Side-chain preferences of a minibinder against a Streptomyces NUDIX hydrolase

The target was a NUDIX hydrolase from Streptomyces, or possibly one domain of it. The binding site lay near the C-terminus of the chain, where a helix leads through a loop into a short strand.

Target sequence: MHTTHVLPSAVDRRVYLLLLDDENRLMLCGGCCNGWTVPQVLLEPGVDFQEGAVRHLARRFRIENPRFGSVYGIHETSESDCWERGHHTVSRILIVRINAQEAASFRWMSGSHTMWGINQLTSRHQEISPEGVALLVSGYVEGWLPDGPVSFR

Starting binder sequence: MKEETKKEIKELLEGLKNNSGVYFKSYEQFKILDDIMKKVIAKGPKTKEEQFELALEELEKKQ

Backbone model:
């Protein structure tokens, strides 16, 4: 007896971390193709978004008591893979306030990184992935975004 | 500006007033709203209701 298999859909859960210093500058990491991105972590099954963020901040950035902003991004993409399977990503985009001591640790990191203020974020927003980072940071810092979720769709 | 776009921006402003979350359809909406809110914020500290009324005034000026 021969059975036909249908490959299961993959569901990724991801957290993006917006590390925002006391001068309202955002930490950006070098991406491919002349772009910039933000720190991110792909979550293991069963780990919720905030738990995963706390673990990653402690392990990667030595941030033990993260100060999360009251505004956060939510994003869901669904991409069909016409060859093998559908791919589905659910994301949270979390704002983390960092102090000068925490920010100083970035100079020990290898790889490209930079700190952009609101004006750079706004004027060059198309160079930043994921889409909507500049909006989220700008509205958060200027105080016109309400507490809670911001959707980028 | 088109009436449909103006209506969509009014809906976003109402969400801001009611503290109910913000759901953008495009980055064009972001740019329009950011321009409006920058002008409102430049007028000094405001309550949410005052911000909403001033933002509506700025939106109605746009053609």
């Amino acid at each position: 007896m021969h059975t036909t298999h249908v490959l299961p859909s993959a569901v990724d859960r991801r957290v993006y971390l917006l590390l925002l210093d006391d001068e309202n500058r955002l930490m950006l990491c070098g991406g491919c193709c002349n772009g910039w991105t933000v720190p991110q972590v792909l979550l293991e099954p069963g780990v919720d978004f905030q738990e995963g963020a706390v673990r990653h901040l402690a392990r990667r950035f030595r941030i033990e008591n993260p100060r999360f902003g009251s505004v956060y991004g939510i994003h869901e993409t669904s991409e069909s893979d016409c060859w093998e399977r559908g791919h589905h990503t659910v994301s949270r985009i979390l704002i983390v306030r960092i102090n000068a001591q925490e920010a100083a640790s970035f100079r020990w990191m290898s790889g490209s990184h930079t700190m952009w203020g609101i004006n750079q974020l706004t004027s060059r927003h198309q160079e930043i992935s994921p889409e909507g980072v500049a909006l989220l940071v700008s509205g958060y810092v200027e105080g016109w975004l309400p507490d809670g979720p911001v959707s980028f769709r | 500006m088109k009436e449909e776009t103006k209506k969509e921006i009014k809906e976003l402003l109402e969400g801001l007033k009611n503290n109910s979350g913000v759901y953008f359809k495009s980055y064009e909406q972001f740019k329009i709203l950011d321009d409006i809110m920058k002008k409102v914020i430049a007028k000094g500290p405001k309550t949410k209701e005052e911000q909403f009324e001033l933002a509506l005034e700025e939106l109605e000026k746009k053609q």

The binder had three helices and 63 residues, so all higher residue numbers below belong to the target. Its loop between helices 1 and 2 paired with the target's strand at P149 and S151, while helices 1 and 2 lay against W144. All structures and binding effects described here were computational predictions, not measurements. Each variant was built on, and compared with, the best design up to that point, termed the current lead.

1. F24T replaced a binder loop residue that packed on target L135, W144 and V150 and made backbone hydrogen bonds with S151 and R153. The variant was predicted to bind far better and became the current lead. T24 gave up the packing and the R153 bond, but kept the backbone pairing with S151 and added a side-chain hydrogen bond to that residue's backbone. Binder Y27 gained a hydrogen bond to H125, and F30 reached L136. A small hydroxyl-bearing residue probably suited the strand edge and let helix 2 settle closer.

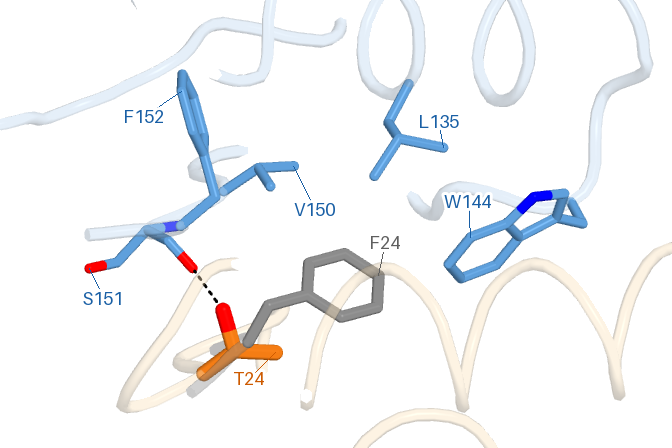
F24T near target L135, W144, V150 and S151, with the old side chain gray, the new one orange and target residues blue. The close-ups each come from a single predicted structure, whose polar contacts are dashed; the text goes by what most predictions agree on, which may be fewer bonds.

2. K38R altered a helix 2 lysine that hydrogen-bonded to target S138 and packed on E142. With this mutation, predicted engagement of the target was severely impaired. R38 kept the S138 bond and formed a salt bridge with E142, while binder D34 lost its hydrogen bond to W144. The bulkier charged group may have disturbed its neighbors, although the contacts hardly explained so large a loss.

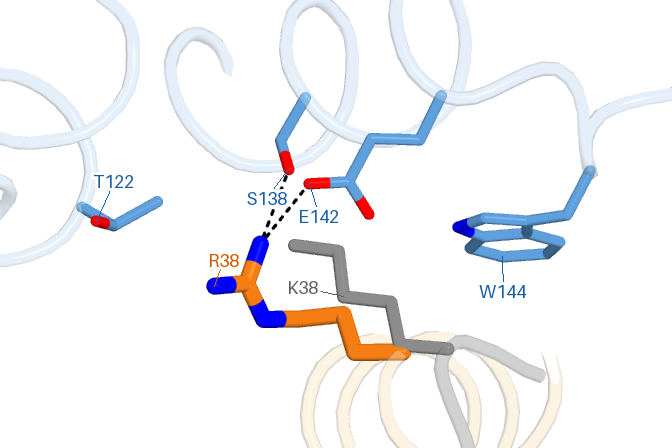
K38R beside target S138, E142 and W144.

3. Y27I+K38R+Q51I changed Y27, which hydrogen-bonded to target H125 and packed on E131, G132 and L135, together with K38, at S138 and E142, and Q51, which had no steady contact. The predicted affinity trailed that of the current lead. I27 packed on E131 and F152, R38 only packed on E142, and I51 stayed clear of the target. K38R was a plausible cause, given its effect alone, but the contributions were not separated.

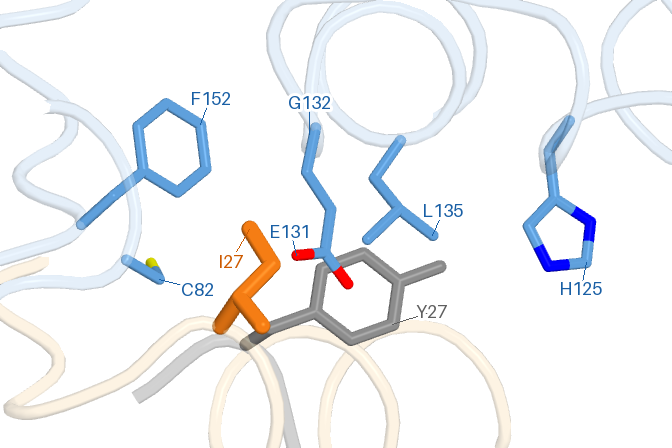
Y27I among target H125, E131, G132, L135 and F152.

4. K25D reversed the charge of a loop residue that only grazed target R153. It yielded a binder predicted to grip much less firmly. D25 made no more of R153, despite their opposite charges, and binder T24 lost its side-chain bond to S151. Aspartate may have shifted the loop's conformation at the strand edge.

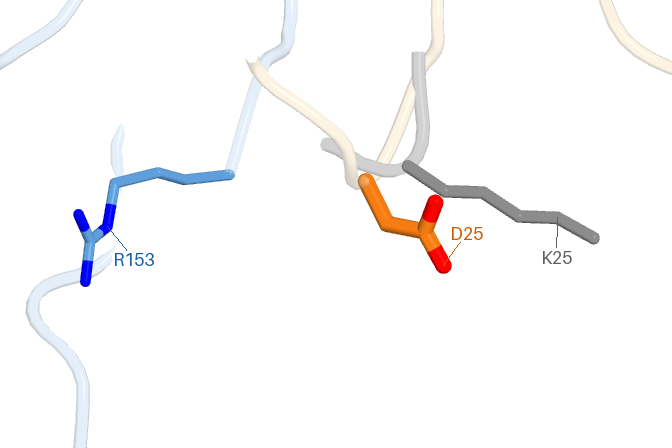
K25D next to target R153.

5. K31A shortened a helix 2 residue that packed on target L135. The mutation seemed to leave predicted affinity intact, and the lead was retained. A31 scarcely reached L135, suggesting that the lysine's contact had been peripheral.

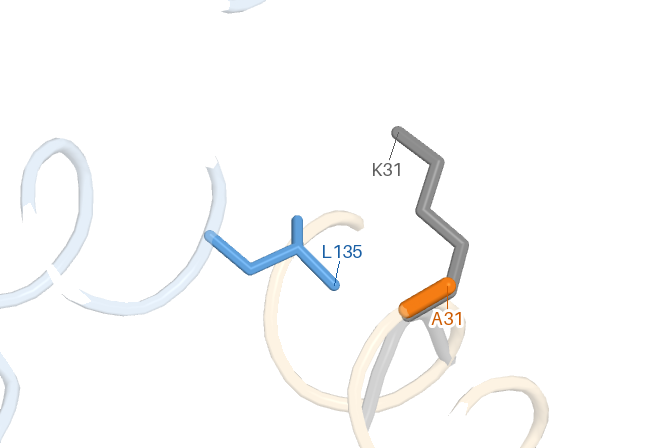
K31A next to target L135.

6. Y23I replaced a loop aromatic that packed on target I74 and P149. The variant was predicted to bind worse. I23 touched P149 and S151 but not I74, and the binder lost the contacts of V22 with V150, Y27 with H125 and F30 with L136, although V22 gained L145. The shorter, branched side chain apparently changed how the loop and helix 2 were seated.

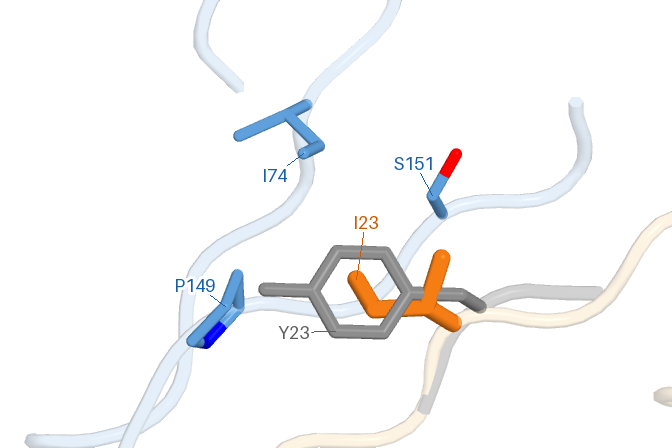
Y23I with target I74, P149 and S151.

7. N19L+M37W combined mutations at a loop residue that brushed target P146 and a helix 2 residue that packed on W144. Engagement was expected to be greatly impaired, and no reliable bound arrangement emerged. A bulky indole may have crowded W144, but the loss of the polar N19 could also have been responsible.

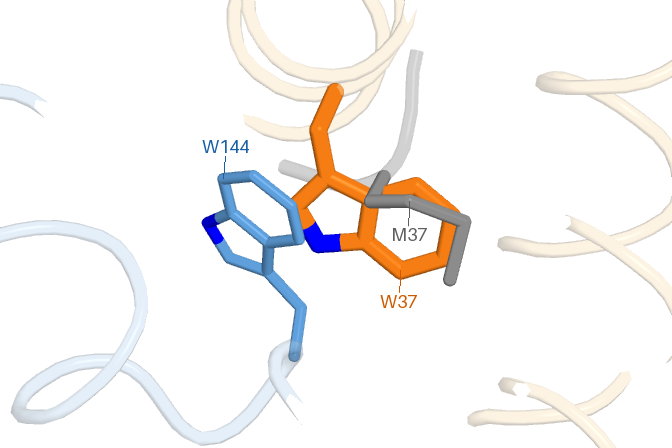
M37W beside target W144.

8. Y23D+T24M+M37I changed the residues that packed on target I74 and P149, hydrogen-bonded to S151, and packed on W144, respectively. The computed affinity fell far short of the lead's. D23 formed a salt bridge with R153, M24 made only backbone bonds, to S151 and R153, and I37 still touched W144. Binder V22 lost its backbone pairing with P149, and F30 lost L145. The new charge pair evidently did not compensate, though no single mutation could be blamed.

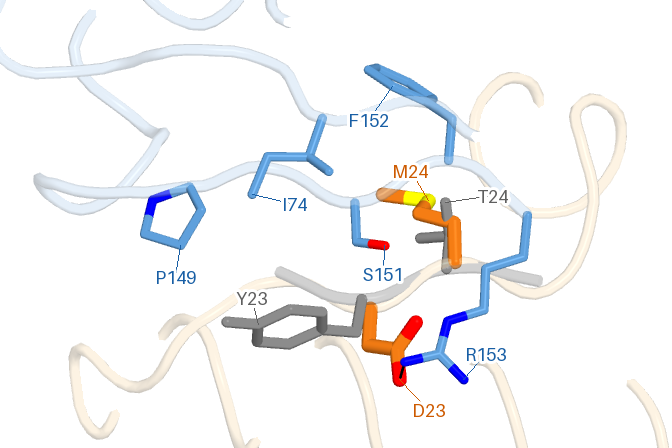
T24M and Y23D with target I74, P149, S151 and R153.

9. G21K+Y27R replaced a loop glycine lying lightly against target P146 and P149, and the tyrosine that contacted H125, E131, G132 and L135. The resulting binder was predicted to hold the target far less firmly, and could not be placed on it with confidence. Glycine permits backbone angles that lysine disfavors, so the loop may have been strained; arginine may also have suited the partly nonpolar patch poorly.

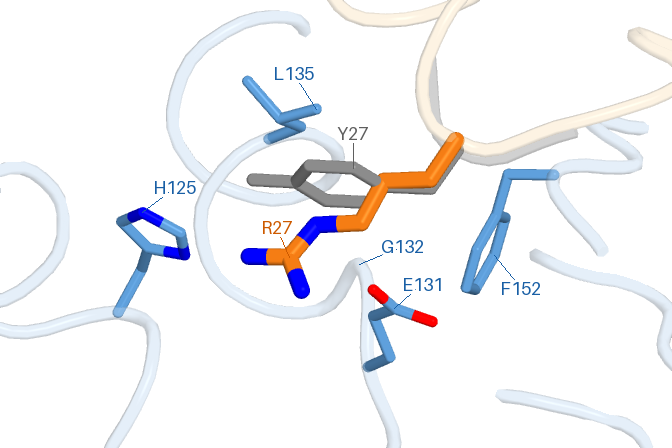
Y27R, laid onto the earlier design's pose, near target H125, E131, L135 and F152.

10. L33I exchanged a helix 2 leucine that packed on target W144 for its isomer. This appeared to diminish predicted affinity sharply. I33 still touched W144, so the contacts offered no explanation. Branching next to the backbone may have fitted the helix, or the tryptophan surface, less well.

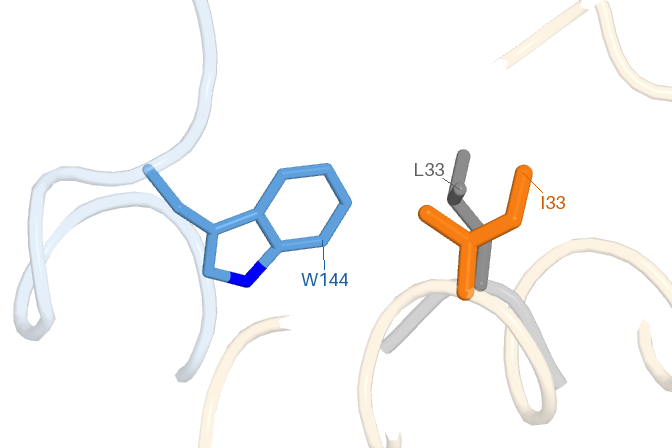
L33I against target W144.

11. L16I+S26Y+D34L altered L16, which packed on target W144 and P146, S26, which grazed F152, and D34, which packed on L135 and W144 and hydrogen-bonded to the latter. The variant was predicted to bind far worse, with no dependable model of the complex. Reshaped packing around W144, a lost hydrogen bond and added bulk in the loop were all possible causes.

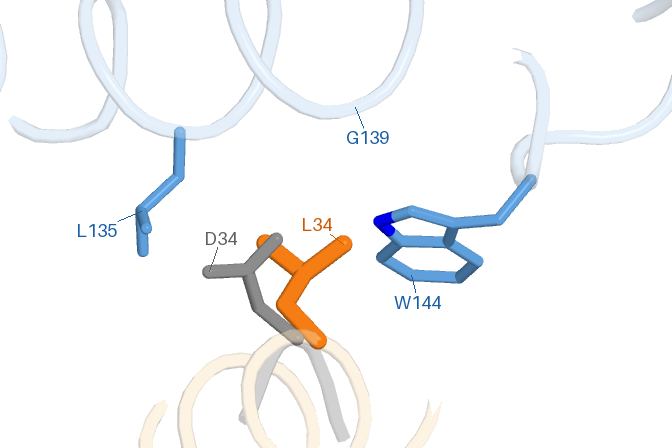
D34L, laid onto the earlier design's pose, near target L135, G139 and W144.

12. F30W+K31L+K38P changed three helix 2 residues. F30 sat among target L135, L136, W144, L145, V150 and F152, K31 touched L135, and K38 contacted S138 and E142. With these mutations, modelled engagement was badly impaired and the binder's placement became uncertain. Tryptophan may have overfilled the hydrophobic pocket, and proline, which lacks a backbone hydrogen-bond donor, may have broken the helix.

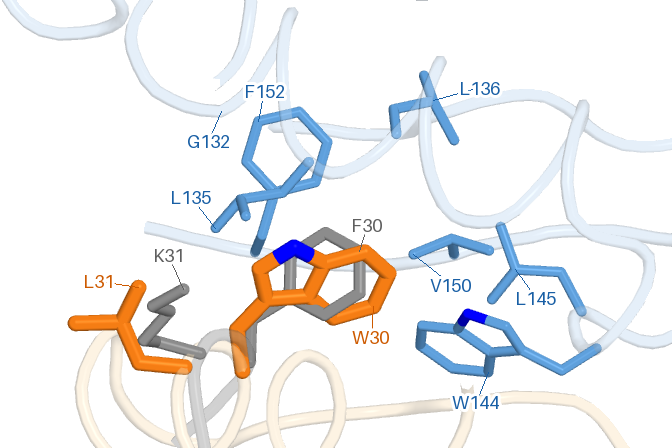
F30W and K31L with target L135, L136, W144, L145, V150 and F152.

13. V22L+Y27I+K48R changed V22, which packed on target P146 and V150 and paired with P149 and S151, along with Y27, at the H125 and E131 patch, and K48 in helix 3, which had no steady contact. The predicted affinity exceeded that of the current lead, and all three mutations were carried forward. L22 kept the valine's contacts and added W144, I27 packed on E131 and F152, and R48 hydrogen-bonded to the backbone of W144 and L145. Binder N19 engaged P146 and D147, while D34 lost hold of W144 and sat near the like-charged E142. Leucine's reach and arginine's multiple donors plausibly suited this target loop, but neither was tested alone.

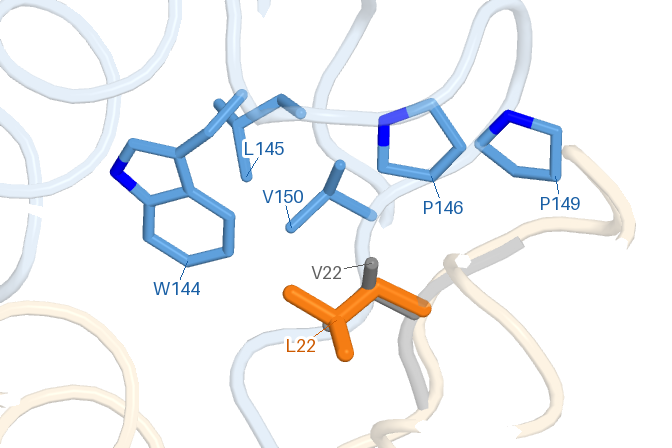
V22L among target W144, L145, P146, P149 and V150.

14. L33K+D34E replaced the leucine on target W144 and the aspartate that touched L135 near E142. The binder was predicted to grip far less firmly than the new lead, and no convincing complex was obtained. Lysine probably brought a charge into nonpolar packing, while the longer glutamate may have increased repulsion from E142.

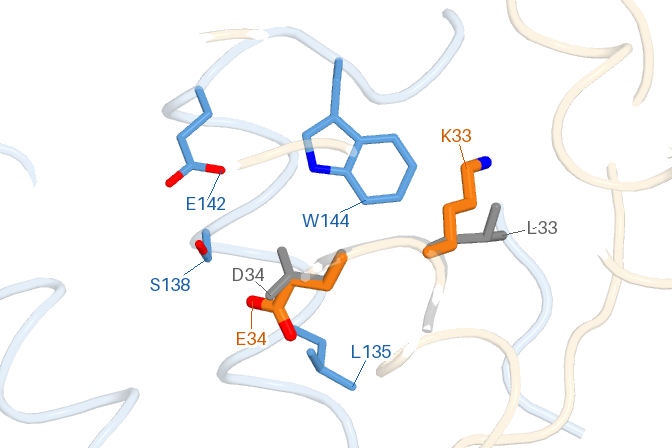
D34E and L33K, laid onto the earlier design's pose, near target L135, E142 and W144.

15. Y23F+F30I+R48Y altered Y23, now packed on target P149 and S151, F30 in its hydrophobic pocket, and R48, bonded to the W144 and L145 backbone. The combination seemed to cut predicted affinity steeply and left the binding mode unresolved. Isoleucine may have underfilled the pocket, and tyrosine was unlikely to reproduce the arginine's bonds; the part played by Y23F was unknown.

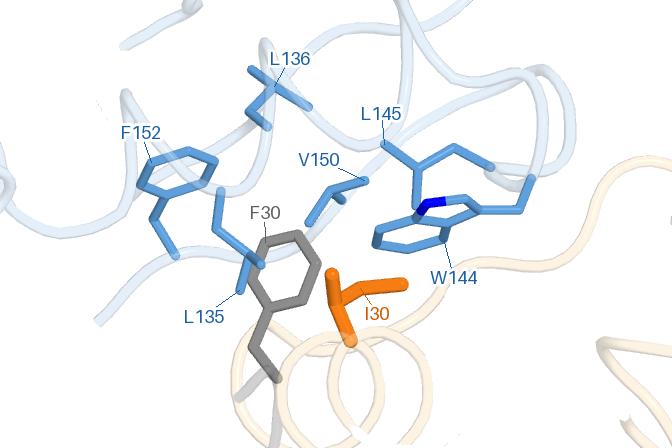
F30I among target L135, L136, W144, L145, V150 and F152.

16. L22I+R48K+Q51L changed the leucine on target W144, P146 and V150, the backbone-binding arginine, and Q51, which made no steady contact. The variant was predicted to bind much worse. I22 kept the same partners as leucine, but K48 and L51 had no lasting contact with the target. Binder N19 lost P146 and D147, and F30 lost L136, despite new contacts from T24 and D34. The pattern supported a role for R48 in securing the target loop, without isolating it.

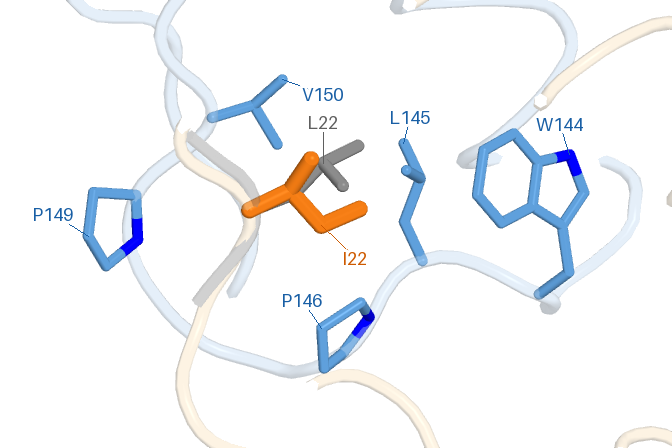
L22I with target W144, L145, P146, P149 and V150.

17. T24Y+S26M+K38E replaced the threonine bonded to target S151, the serine that skimmed F152, and the lysine that hydrogen-bonded to S138 and by now formed a salt bridge with E142. Engagement was expected to be strongly impaired, and no bound position was trustworthy. Tyrosine restored bulk at position 24, and E38 would have faced a like charge, so either might have contributed.

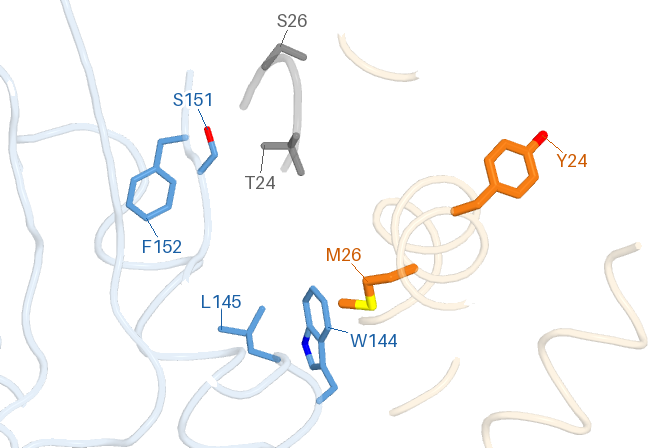
T24Y and S26M, laid onto the earlier design's pose, near target W144, S151 and F152.

18. G15A+F52Y changed residues in helices 1 and 3, neither in steady contact with the target. The predicted affinity surpassed the current lead's, and both mutations were kept. A15 and Y52 also stayed off the target. Binder N19 gained packing on D147, whereas L22 lost W144 and I41 lost E142. These shifts did not clearly explain the gain, which may have come from a steadier fold, since alanine favors helices more than glycine does.

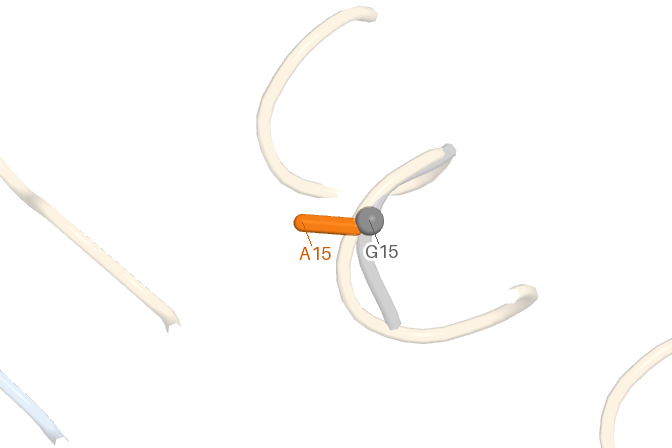
G15A, with no target residue close enough to be drawn.

Variant 18 was the best design overall. It carried G15A+V22L+F24T+Y27I+K48R+F52Y, had a confidently modelled interface, and was predicted to bind far better than the starting design.

Final binder sequence: MKEETKKEIKELLEALKNNSGLYTKSIEQFKILDDIMKKVIAKGPKTREEQYELALEELEKKQ

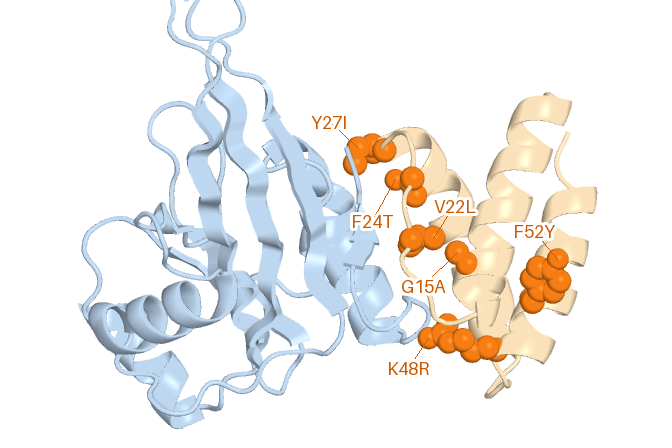
The final complex, with the target pale blue, the binder pale orange and side chains that differ from the start as orange spheres.

The predictions favored a binder that covered the target's hydrophobic patch around W144 while pairing with the adjacent strand. Binder F30 filled the pocket, and L16, L33, M37 and I41 surrounded W144, with leucine clearly preferred to isoleucine at position 33. Along the strand, the favored residues were an aliphatic L22, an aromatic Y23 and a small, hydrogen-bonding T24, the only mutation that improved predicted binding when tested alone. I27 covered target E131 and F152. At the rim, binder N19 bonded to D147, K38 to S138 and E142, and R48 to the backbone of W144 and L145. Position 31 tolerated alanine.

The predictions disfavored bulk at binder position 24, aspartate at 25, isoleucine at 23 and arginine at 38. On the weaker evidence of combined mutations, they also argued against resizing F30, placing charge at 33, introducing proline or an acid at 38, and replacing G21 or R48. A new salt bridge was not enough to improve a variant, and even conservative substitutions could be costly where the binder met W144.